Student: The target is an anti-sigma factor antagonist from Acidobacteriota: MIHMEKSQDGHKITITLQGKVTFENTGEIREKMKEILREEGIKELILNMGEVSFIDSSGLGLLVSIKNTMIRKDGTFSMINLTDTVKKIMKQTGLDKYFGIN

The starting nanobody is: QVKLQQSGGGLVQPGGSLRLSCAASESIRGGYIIGWYRQAPGNQRELVATILSEDVTFYADSVKGRFTISRDNAKNTVYLQMNNLEPGDTAVYYCNLIRLLSEDSYADYWGQGTQVTVSS

Here is the predicted structure of the unmutated complex.
């Protein structure tokens, strides 16, 4: 259902999500993210969304929780390769401002 | 097809309160991004509040601290509690459900609209 690829360069980690991010697997993804982000030295997280085929409201809530985790670590969170449809929905619903997406 | 039936609204004096309701024809547990929007004459429709699964909420700056979005999953109903209303809150209010269907498509359901008028 979902595959996660990790690439780390010092304090910066890039995680590529592949597949669906939905109420069915957000708990699993959250636990995997907690393990990855346990390392104190991680200060910048980039989430590559280019291979996410579907995301629902629970998936979007997971993204909020991941950003909150990075804020607590005094780090940064950003996303790349969001589709135009997801960006449009984020803009309509106010999530674009929360995530700092233009 | 999800049908949304709105209720509430009306005329209120400045400082007053109203509660808007939006009943969905099917379950609103998970899968939907739910929001309230408003449109005053001559203006574009604007976001008022959003609620995600797990009750994560966001508000327009102009209503923050005065309005509260909530839901009752057992009744398939979304609410907007509006307190300390101001003349600038006068608008037609719409509830909205969004479900992403694929990378390039989404379903978008709107209620019929409810007039809120704040007048002294």
């Amino acid at each position: 259902m979902i595959h996660m690829e990790k690439s780390q360069d010092g304090h910066k980690i890039t995680i590529t999500l592949q597949g669906k991010v939905t109420f069915e697997n957000t708990g699993e993804i959250r636990e995997k993210m907690k393990e990855i982000l346990r390392e104190e030295g991680i200060k910048e997280l980039i989430l590559n969304m280019g291979e996410v085929s579907f995301i629902d409201s629970s998936g979007l809530g997971l993204l909020v929780s991941i950003k909150n985790t990075m804020i607590r670590k005094d780090g940064t969170f950003s996303m790349i390769n969001l589709t135009d449809t997801v960006k449009k929905i984020m803009k309509q619903t106010g999530l674009d401002k929360y995530f700092g997406i233009n | 097809q999800v049908k949304l039936q709105q209720s509430g609204g009306g005329l209120v004096q400045p400082g007053g309160s109203l509660r808007l309701s939006c009943a969905a024809s099917e379950s609103i547990r998970g899968g939907y991004i739910i929001g309230w929007y408003r449109q005053a004459p001559g203006n574009q429709r604007e976001l008022v509040a959003t609620i995600l699964s797990e009750d994560v909420t966001f508000y327009a700056d102009s209503v923050k601290g005065r309005f509260t979005i909530s839901r009752d999953n057992a009744k398939n109903t979304v609410y907007l509690q509006m307190n300390n209303l101001e003349p600038g809150d006068t608008a037609v209010y719409y509830c909205n459900l969004i479900r992403l269907l694929s990378e390039d498509s989404y379903a978008d359901y709107w209620g019929q609209g409810t007039q809120v008028t704040v007048s002294s």

Tutor: Every structure and binding outcome here is a computed prediction, not an experimental measurement.

Student: The first step makes the binder edits p.Ile33Leu, p.Phe58Leu and p.Ser102Asn. Ile33 in CDR1 touches target Ser57, Leu60 and Thr93; Phe58 in CDR2 meets target Val64, Leu95 and Tyr98; Ser102 in CDR3 grazes target Phe54. Does the modelled complex tighten or loosen?

Tutor: It loosens greatly, so the starting design remains the incumbent. The variant cannot be placed reliably, and no single edit can be blamed.

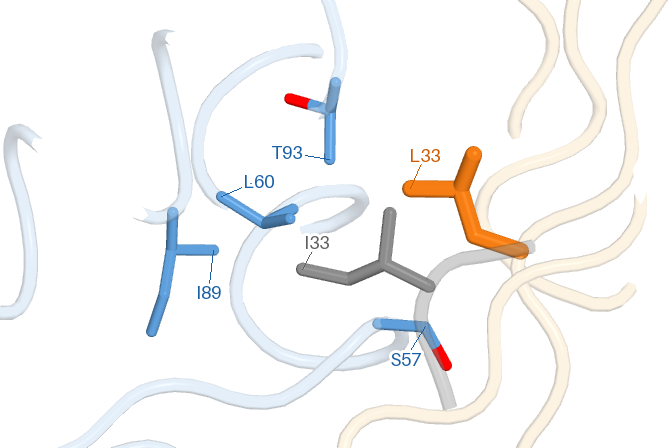
Binder p.Ile33Leu near target Ser57, Leu60 and Thr93, with the old side chain gray, the new orange and target residues blue. Dashes in these pictures mark polar contacts in a single prediction; the text follows the consensus of the predictions, so the two can differ.

Student: Binder Tyr32 hydrogen-bonds through its backbone to target Ser57, and binder Ser105 brushes target Thr85. Is predicted binding better with p.Tyr32Phe and p.Ser105Val?

Tutor: No, far worse, with no dependable binding geometry. Both edits remove a hydroxyl, which might support the loops' shapes.

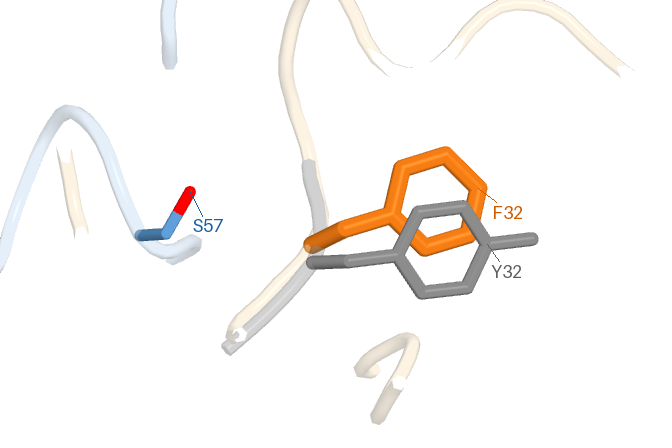
Binder p.Tyr32Phe beside target Ser57.

Student: Binder Val56 in CDR2 rests against target Val64. Is p.Val56Ile worth pursuing?

Tutor: Yes, it is predicted to bind better and becomes the incumbent. Ile56 contacts target Gly61, so its extra carbon probably fills space that glycine leaves on the helix surface.

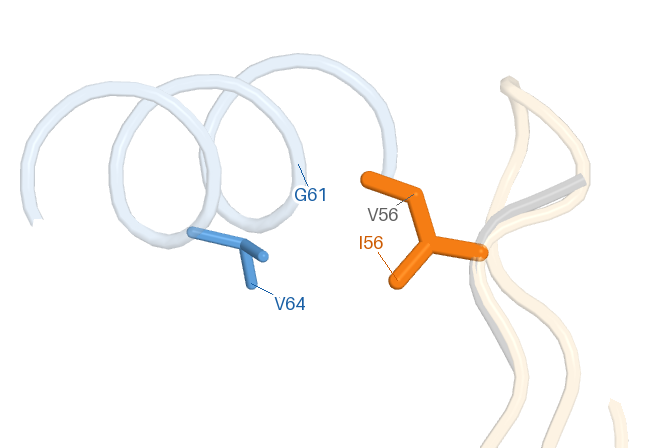
Binder p.Val56Ile with target Gly61 and Val64.

Student: Binder Thr50 touches target Thr93 and hydrogen-bonds to its backbone, binder Phe58 meets target Leu95 and Tyr98, and binder Leu100 touches target Ile55. What is the predicted effect of p.Thr50Asn, p.Phe58Leu and p.Leu100Met?

Tutor: Negative. Asn50 keeps the bond but loses the packing, Leu58 adds target Val64, and Met100 spreads over target Phe54, Ile55, Thr85, Val86 and Ile89. However, binder Ser53 loses its hold on target Ser57, which may outweigh the gains.

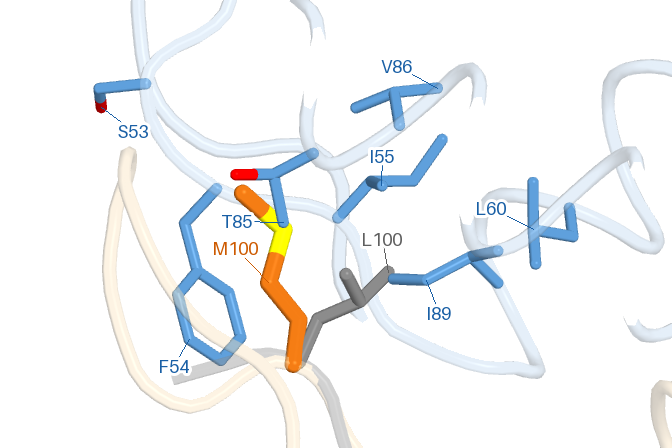
Binder p.Leu100Met among target Phe54, Ile55, Thr85, Val86 and Ile89.

Student: Next come p.Phe58Asp, p.Ser105Thr and p.Asp108Ser. Phe58 leans on target Leu95 and Tyr98, while Ser105 and Asp108 skim target Thr85 and Gln92 respectively. Is this a predicted improvement on the incumbent?

Tutor: No, a large step backward, without a credible docked position. A charge against that hydrophobic patch is a plausible cause, though it is not tested alone.

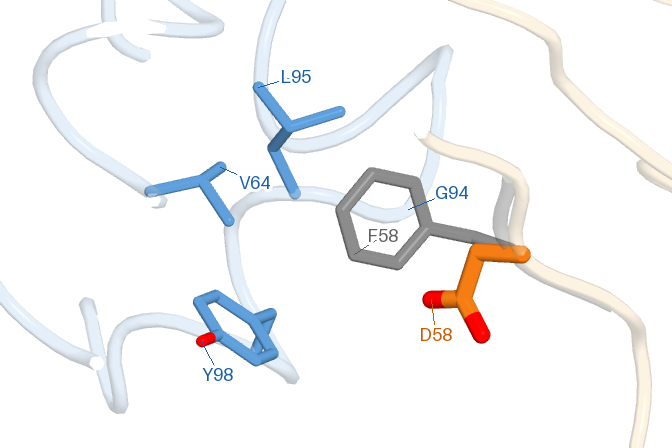
Binder p.Phe58Asp, overlaid on the earlier pose, near target Val64, Leu95 and Tyr98.

Student: Binder Glu54 grazes target Arg30, binder Asp104's backbone hydrogen-bonds to target Thr85, and binder Tyr106 lies against target Lys88 and Ile89, hydrogen-bonding to the lysine. Are p.Glu54Leu, p.Asp104Glu and p.Tyr106Arg harmful or helpful?

Tutor: Very harmful in the prediction, which leaves the binder's position uncertain. Removing an acid near target Arg30 and adding a positive charge near target Lys88 could both be unfavorable.

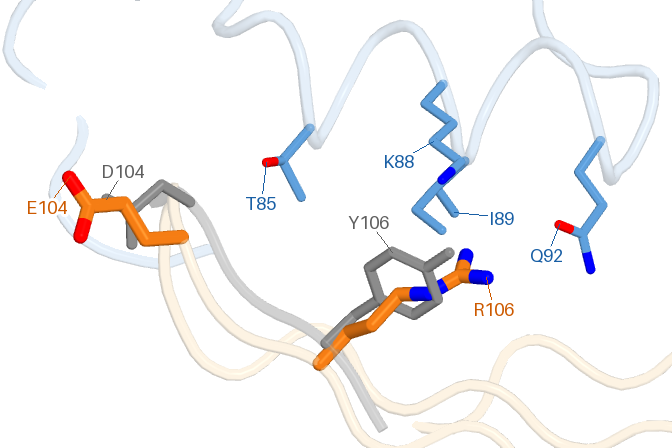
Binder p.Tyr106Arg and p.Asp104Glu, overlaid on the earlier pose, near target Thr85, Lys88 and Ile89.

Student: Binder Ile33 still touches target Ser57, Leu60 and Thr93. Does p.Ile33Val alone tighten or loosen the modelled complex?

Tutor: It loosens it sharply, and no trustworthy arrangement emerges. In this particular design, the interface may depend on isoleucine's extra reach.

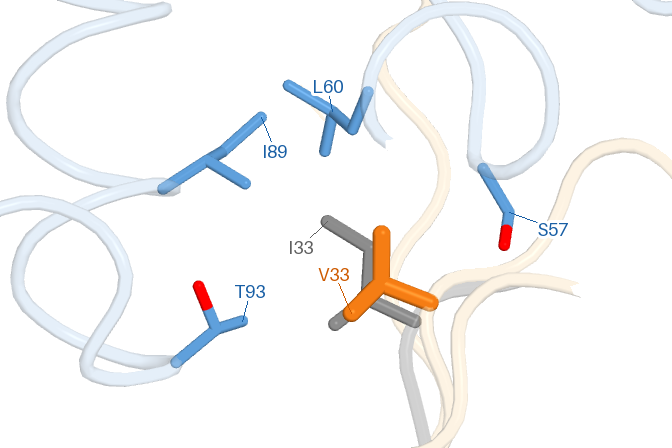
Binder p.Ile33Val with target Ser57, Leu60 and Thr93.

Student: Is predicted binding better with p.Phe58Ala and p.Tyr106Thr? They remove the ring against target Leu95 and Tyr98 and the ring against target Lys88 and Ile89.

Tutor: Yes, better, and both are carried forward. Ala58 touches target Val64 and Tyr98, while Thr106 has no lasting contact. In the binder's framework, Tyr37 shifts its hydrogen bond from the backbone of target Gln92 to that of Thr93, and Leu47 gains target Gly94. Binder Tyr32 releases target Ser57, and binder Ile33 releases target Leu60. Less bulk may let the nanobody settle differently, but neither edit earns the credit alone.

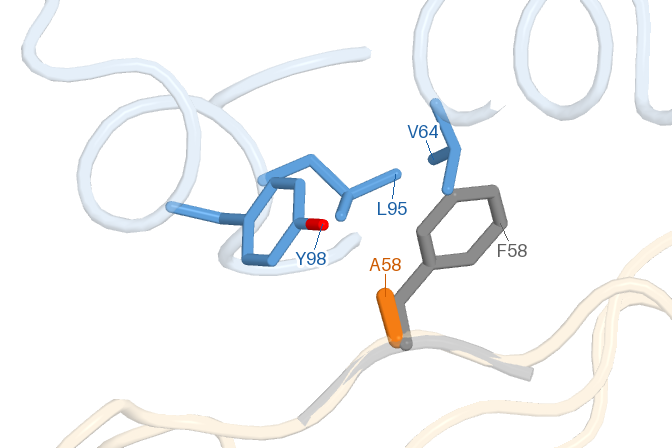
Binder p.Phe58Ala near target Val64, Leu95 and Tyr98, with the old binder overlaid on the new pose.

Student: In CDR2, Leu52 contacts target Leu60, Gly61 and Leu95, and Ser53 hydrogen-bonds to target Ser57 and Ser58. Is p.Leu52Glu with p.Ser53Lys worth pursuing?

Tutor: No, predicted binding is far worse, with no reliable placement. Glutamate probably suits that nonpolar surface poorly, and lysine may be too long for serine's niche.

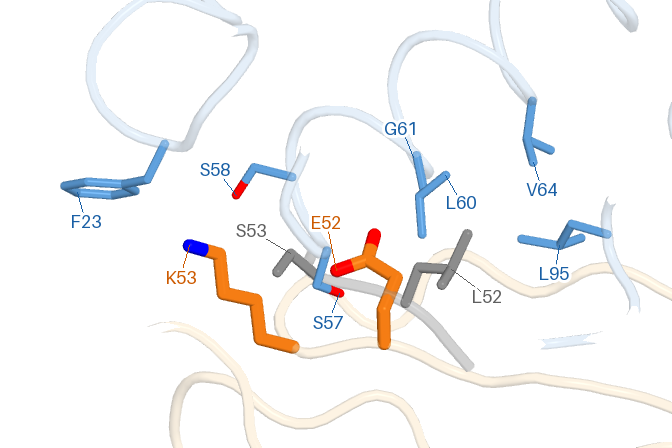
Binder p.Leu52Glu and p.Ser53Lys, overlaid on the earlier pose, near target Ser57, Ser58, Leu60 and Leu95.

Student: Binder Ser102 only brushes target Phe54. What is the predicted effect of p.Ser102Asn?

Tutor: Neutral, so the incumbent stays. Asn102 makes the same glancing contact, suggesting that neither residue contributes much.

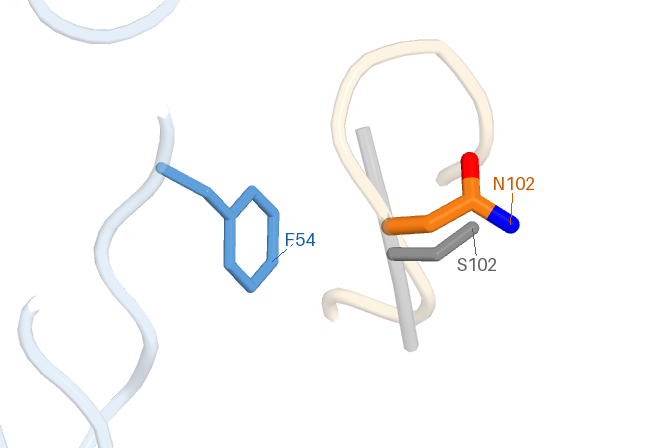
Binder p.Ser102Asn beside target Phe54.

Student: Now p.Ala58Ser, p.Leu100Ile and p.Ser102Asp. Ala58 meets target Val64 and Tyr98, Leu100 meets target Asp56 and Ile89, and Ser102 skims target Phe54. Is an improvement expected?

Tutor: No, a large predicted setback, with the binding geometry unresolved. Polarity at 58, altered branching at 100 or charge at 102 could each contribute.

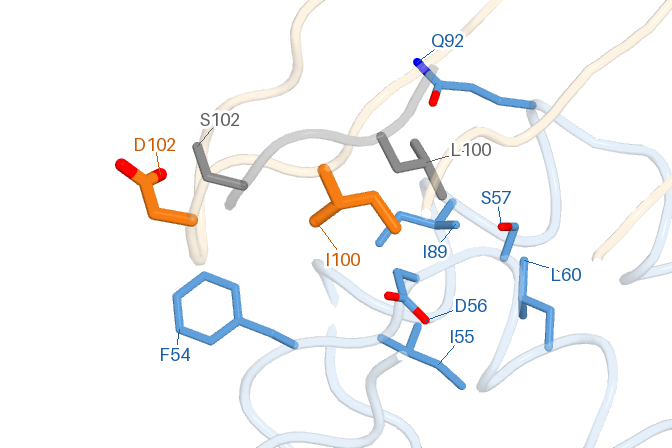
Binder p.Leu100Ile and p.Ser102Asp near target Phe54, Asp56 and Ile89.

Student: Binder Gly31 in CDR1 grazes target Ser57, and binder Leu100 sits against target Asp56 and Ile89. Are p.Gly31Lys and p.Leu100Met harmful or helpful?

Tutor: Very harmful to the modelled complex. Met100 keeps the same partners and Lys31 finds no stable one, so contacts explain little. Perhaps the loop needs glycine's flexibility.

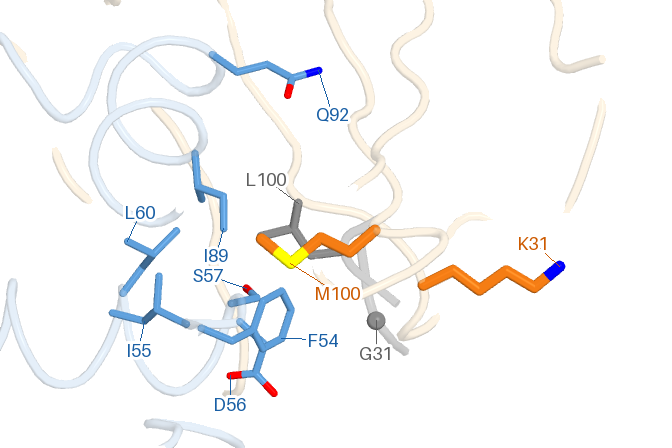
Binder p.Leu100Met and p.Gly31Lys near target Asp56, Ser57 and Ile89.

Student: Take p.Ile33Val, p.Ser53Pro and p.Ser102Asn. Ile33 touches target Ser57 and Thr93, Ser53 hydrogen-bonds to target Ser57 and Ser58, and Ser102 brushes target Phe54. Does the modelled complex tighten or loosen?

Tutor: It tightens, giving a new incumbent. Val33 and Asn102 retain those contacts, Pro53 rests on both serines without hydrogen bonds, and binder Gly31 gains a backbone hydrogen bond to target Ser57. Proline may stiffen CDR2 usefully, though it is not tested alone. Since p.Ile33Val fares badly by itself in an earlier design, its effect seems to depend on its surroundings.

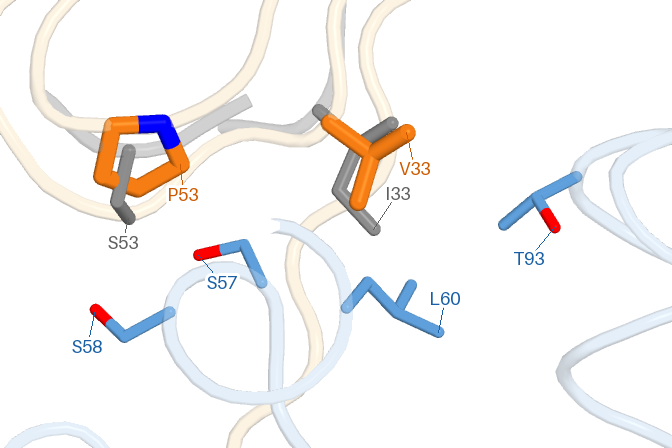
Binder p.Ser53Pro and p.Ile33Val with target Ser57, Ser58 and Thr93.

Student: Is predicted binding better with p.Gly31Asp, p.Tyr32Phe and p.Ala58Gly? Gly31 bonds to target Ser57, which Tyr32 only grazes, and Ala58 touches target Val64 and Tyr98.

Tutor: No, far worse. Asp31 loses the bond and sits near target Asp56, where like charges probably repel. Phe32 still grazes the serine, while Gly58 retains only faint contact with target Tyr98. New hydrogen bonds from binder Tyr37 and Thr106 apparently cannot compensate.

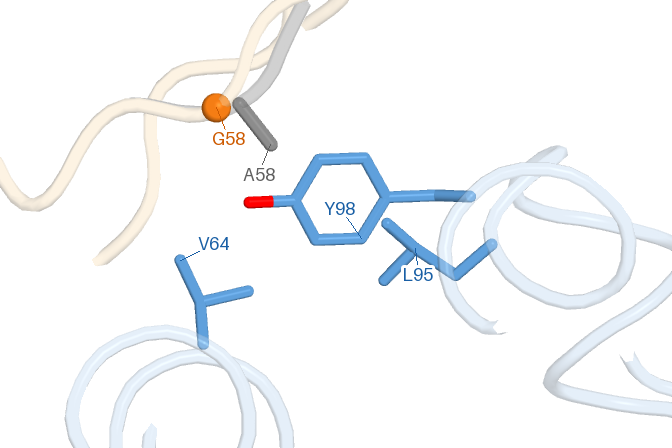
Binder p.Ala58Gly near target Val64, Leu95 and Tyr98.

Student: Binder Pro53 rests on target Ser57 and Ser58. In CDR3, Ile98 meets target Gln92 and Thr93, and Leu100 meets target Asp56 and Ile89. Are p.Pro53Glu, p.Ile98Leu and p.Leu100Lys worth pursuing?

Tutor: No, computed binding is far worse. Glu53 hydrogen-bonds to target Ser58 but leaves Ser57, Leu98 only skims its partners, and Lys100 touches target Phe54 and Ile89 without pairing with Asp56. A looser fit may be responsible.

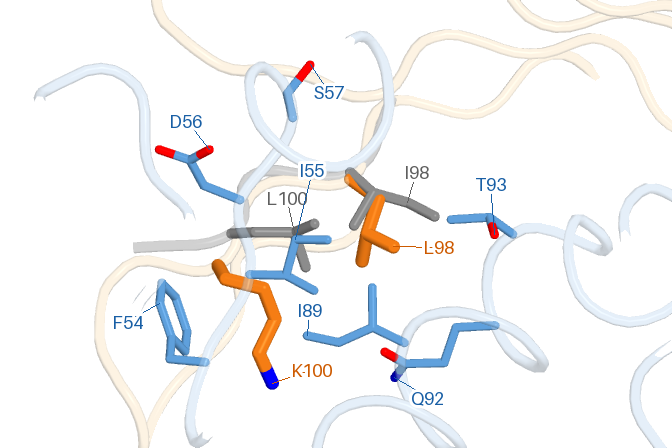
Binder p.Leu100Lys and p.Ile98Leu near target Phe54, Ile89, Gln92 and Thr93.

Student: Consider p.Leu52Ile, p.Leu100Tyr and p.Asp108Thr. Leu52 contacts target Leu60 and Gly61, Leu100 contacts target Asp56 and Ile89, and Asp108 brushes target Gln92. What is the predicted effect, briefly?

Tutor: Strongly negative. Ile52 and Tyr100 keep the same partners, Thr108 has no persistent contact, and binder Pro53 loses target Ser58. These modest changes do not readily explain so large a drop.

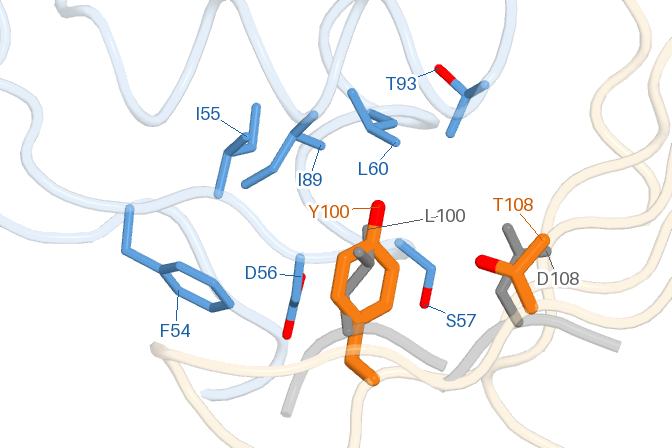
Binder p.Leu100Tyr and p.Asp108Thr with target Asp56, Ile89 and Thr93.

Student: Which design is best overall?

Tutor: The one carrying p.Ile33Val, p.Ser53Pro, p.Val56Ile, p.Phe58Ala, p.Ser102Asn and p.Tyr106Thr. It has a confidently modelled interface and is predicted to bind far better than the start: QVKLQQSGGGLVQPGGSLRLSCAASESIRGGYVIGWYRQAPGNQRELVATILPEDITAYADSVKGRFTISRDNAKNTVYLQMNNLEPGDTAVYYCNLIRLLNEDSTADYWGQGTQVTVSS

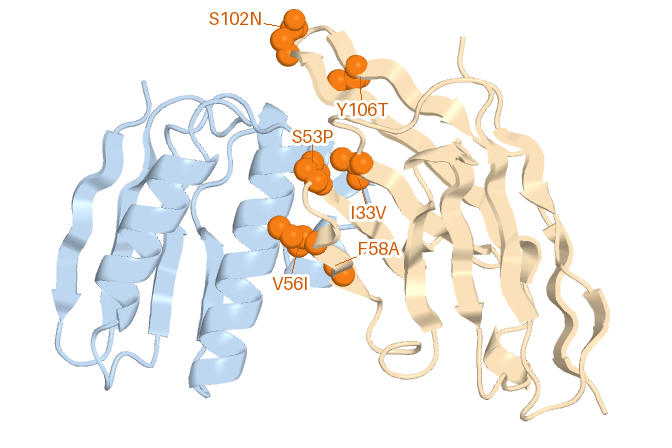
The whole final complex, with the target pale blue, the binder pale orange and side chains that differ from the start as orange spheres.

Student: So what does this target want from a binder?

Tutor: The predictions favor compact, mostly nonpolar side chains against two helices. On the first, binder Pro53 covers target Ser57 and Ser58, binder Leu52 and Ile56 span target Leu60, Gly61 and Val64, and binder Gly31 offers its backbone to target Ser57. On the second, binder Ile98 meets target Gln92 and Thr93, framework Tyr37 hydrogen-bonds to that threonine's backbone, and framework Leu47 covers the adjoining target Gly94.

Binder Val33 bridges target Ser57 and Thr93, binder Leu100 bridges target Asp56 and Ile89, and a methyl group at binder position 58 suffices for target Val64 and Tyr98. Only p.Val56Ile shows a predicted benefit alone; the other gains come in combinations.

The predictions disfavor variants with charges at binder positions 31, 52, 53 or 58, serine or glycine at 58, or replacements for Leu100, although all those warnings come from combined edits. Even conservative swaps need judging in the design that carries them.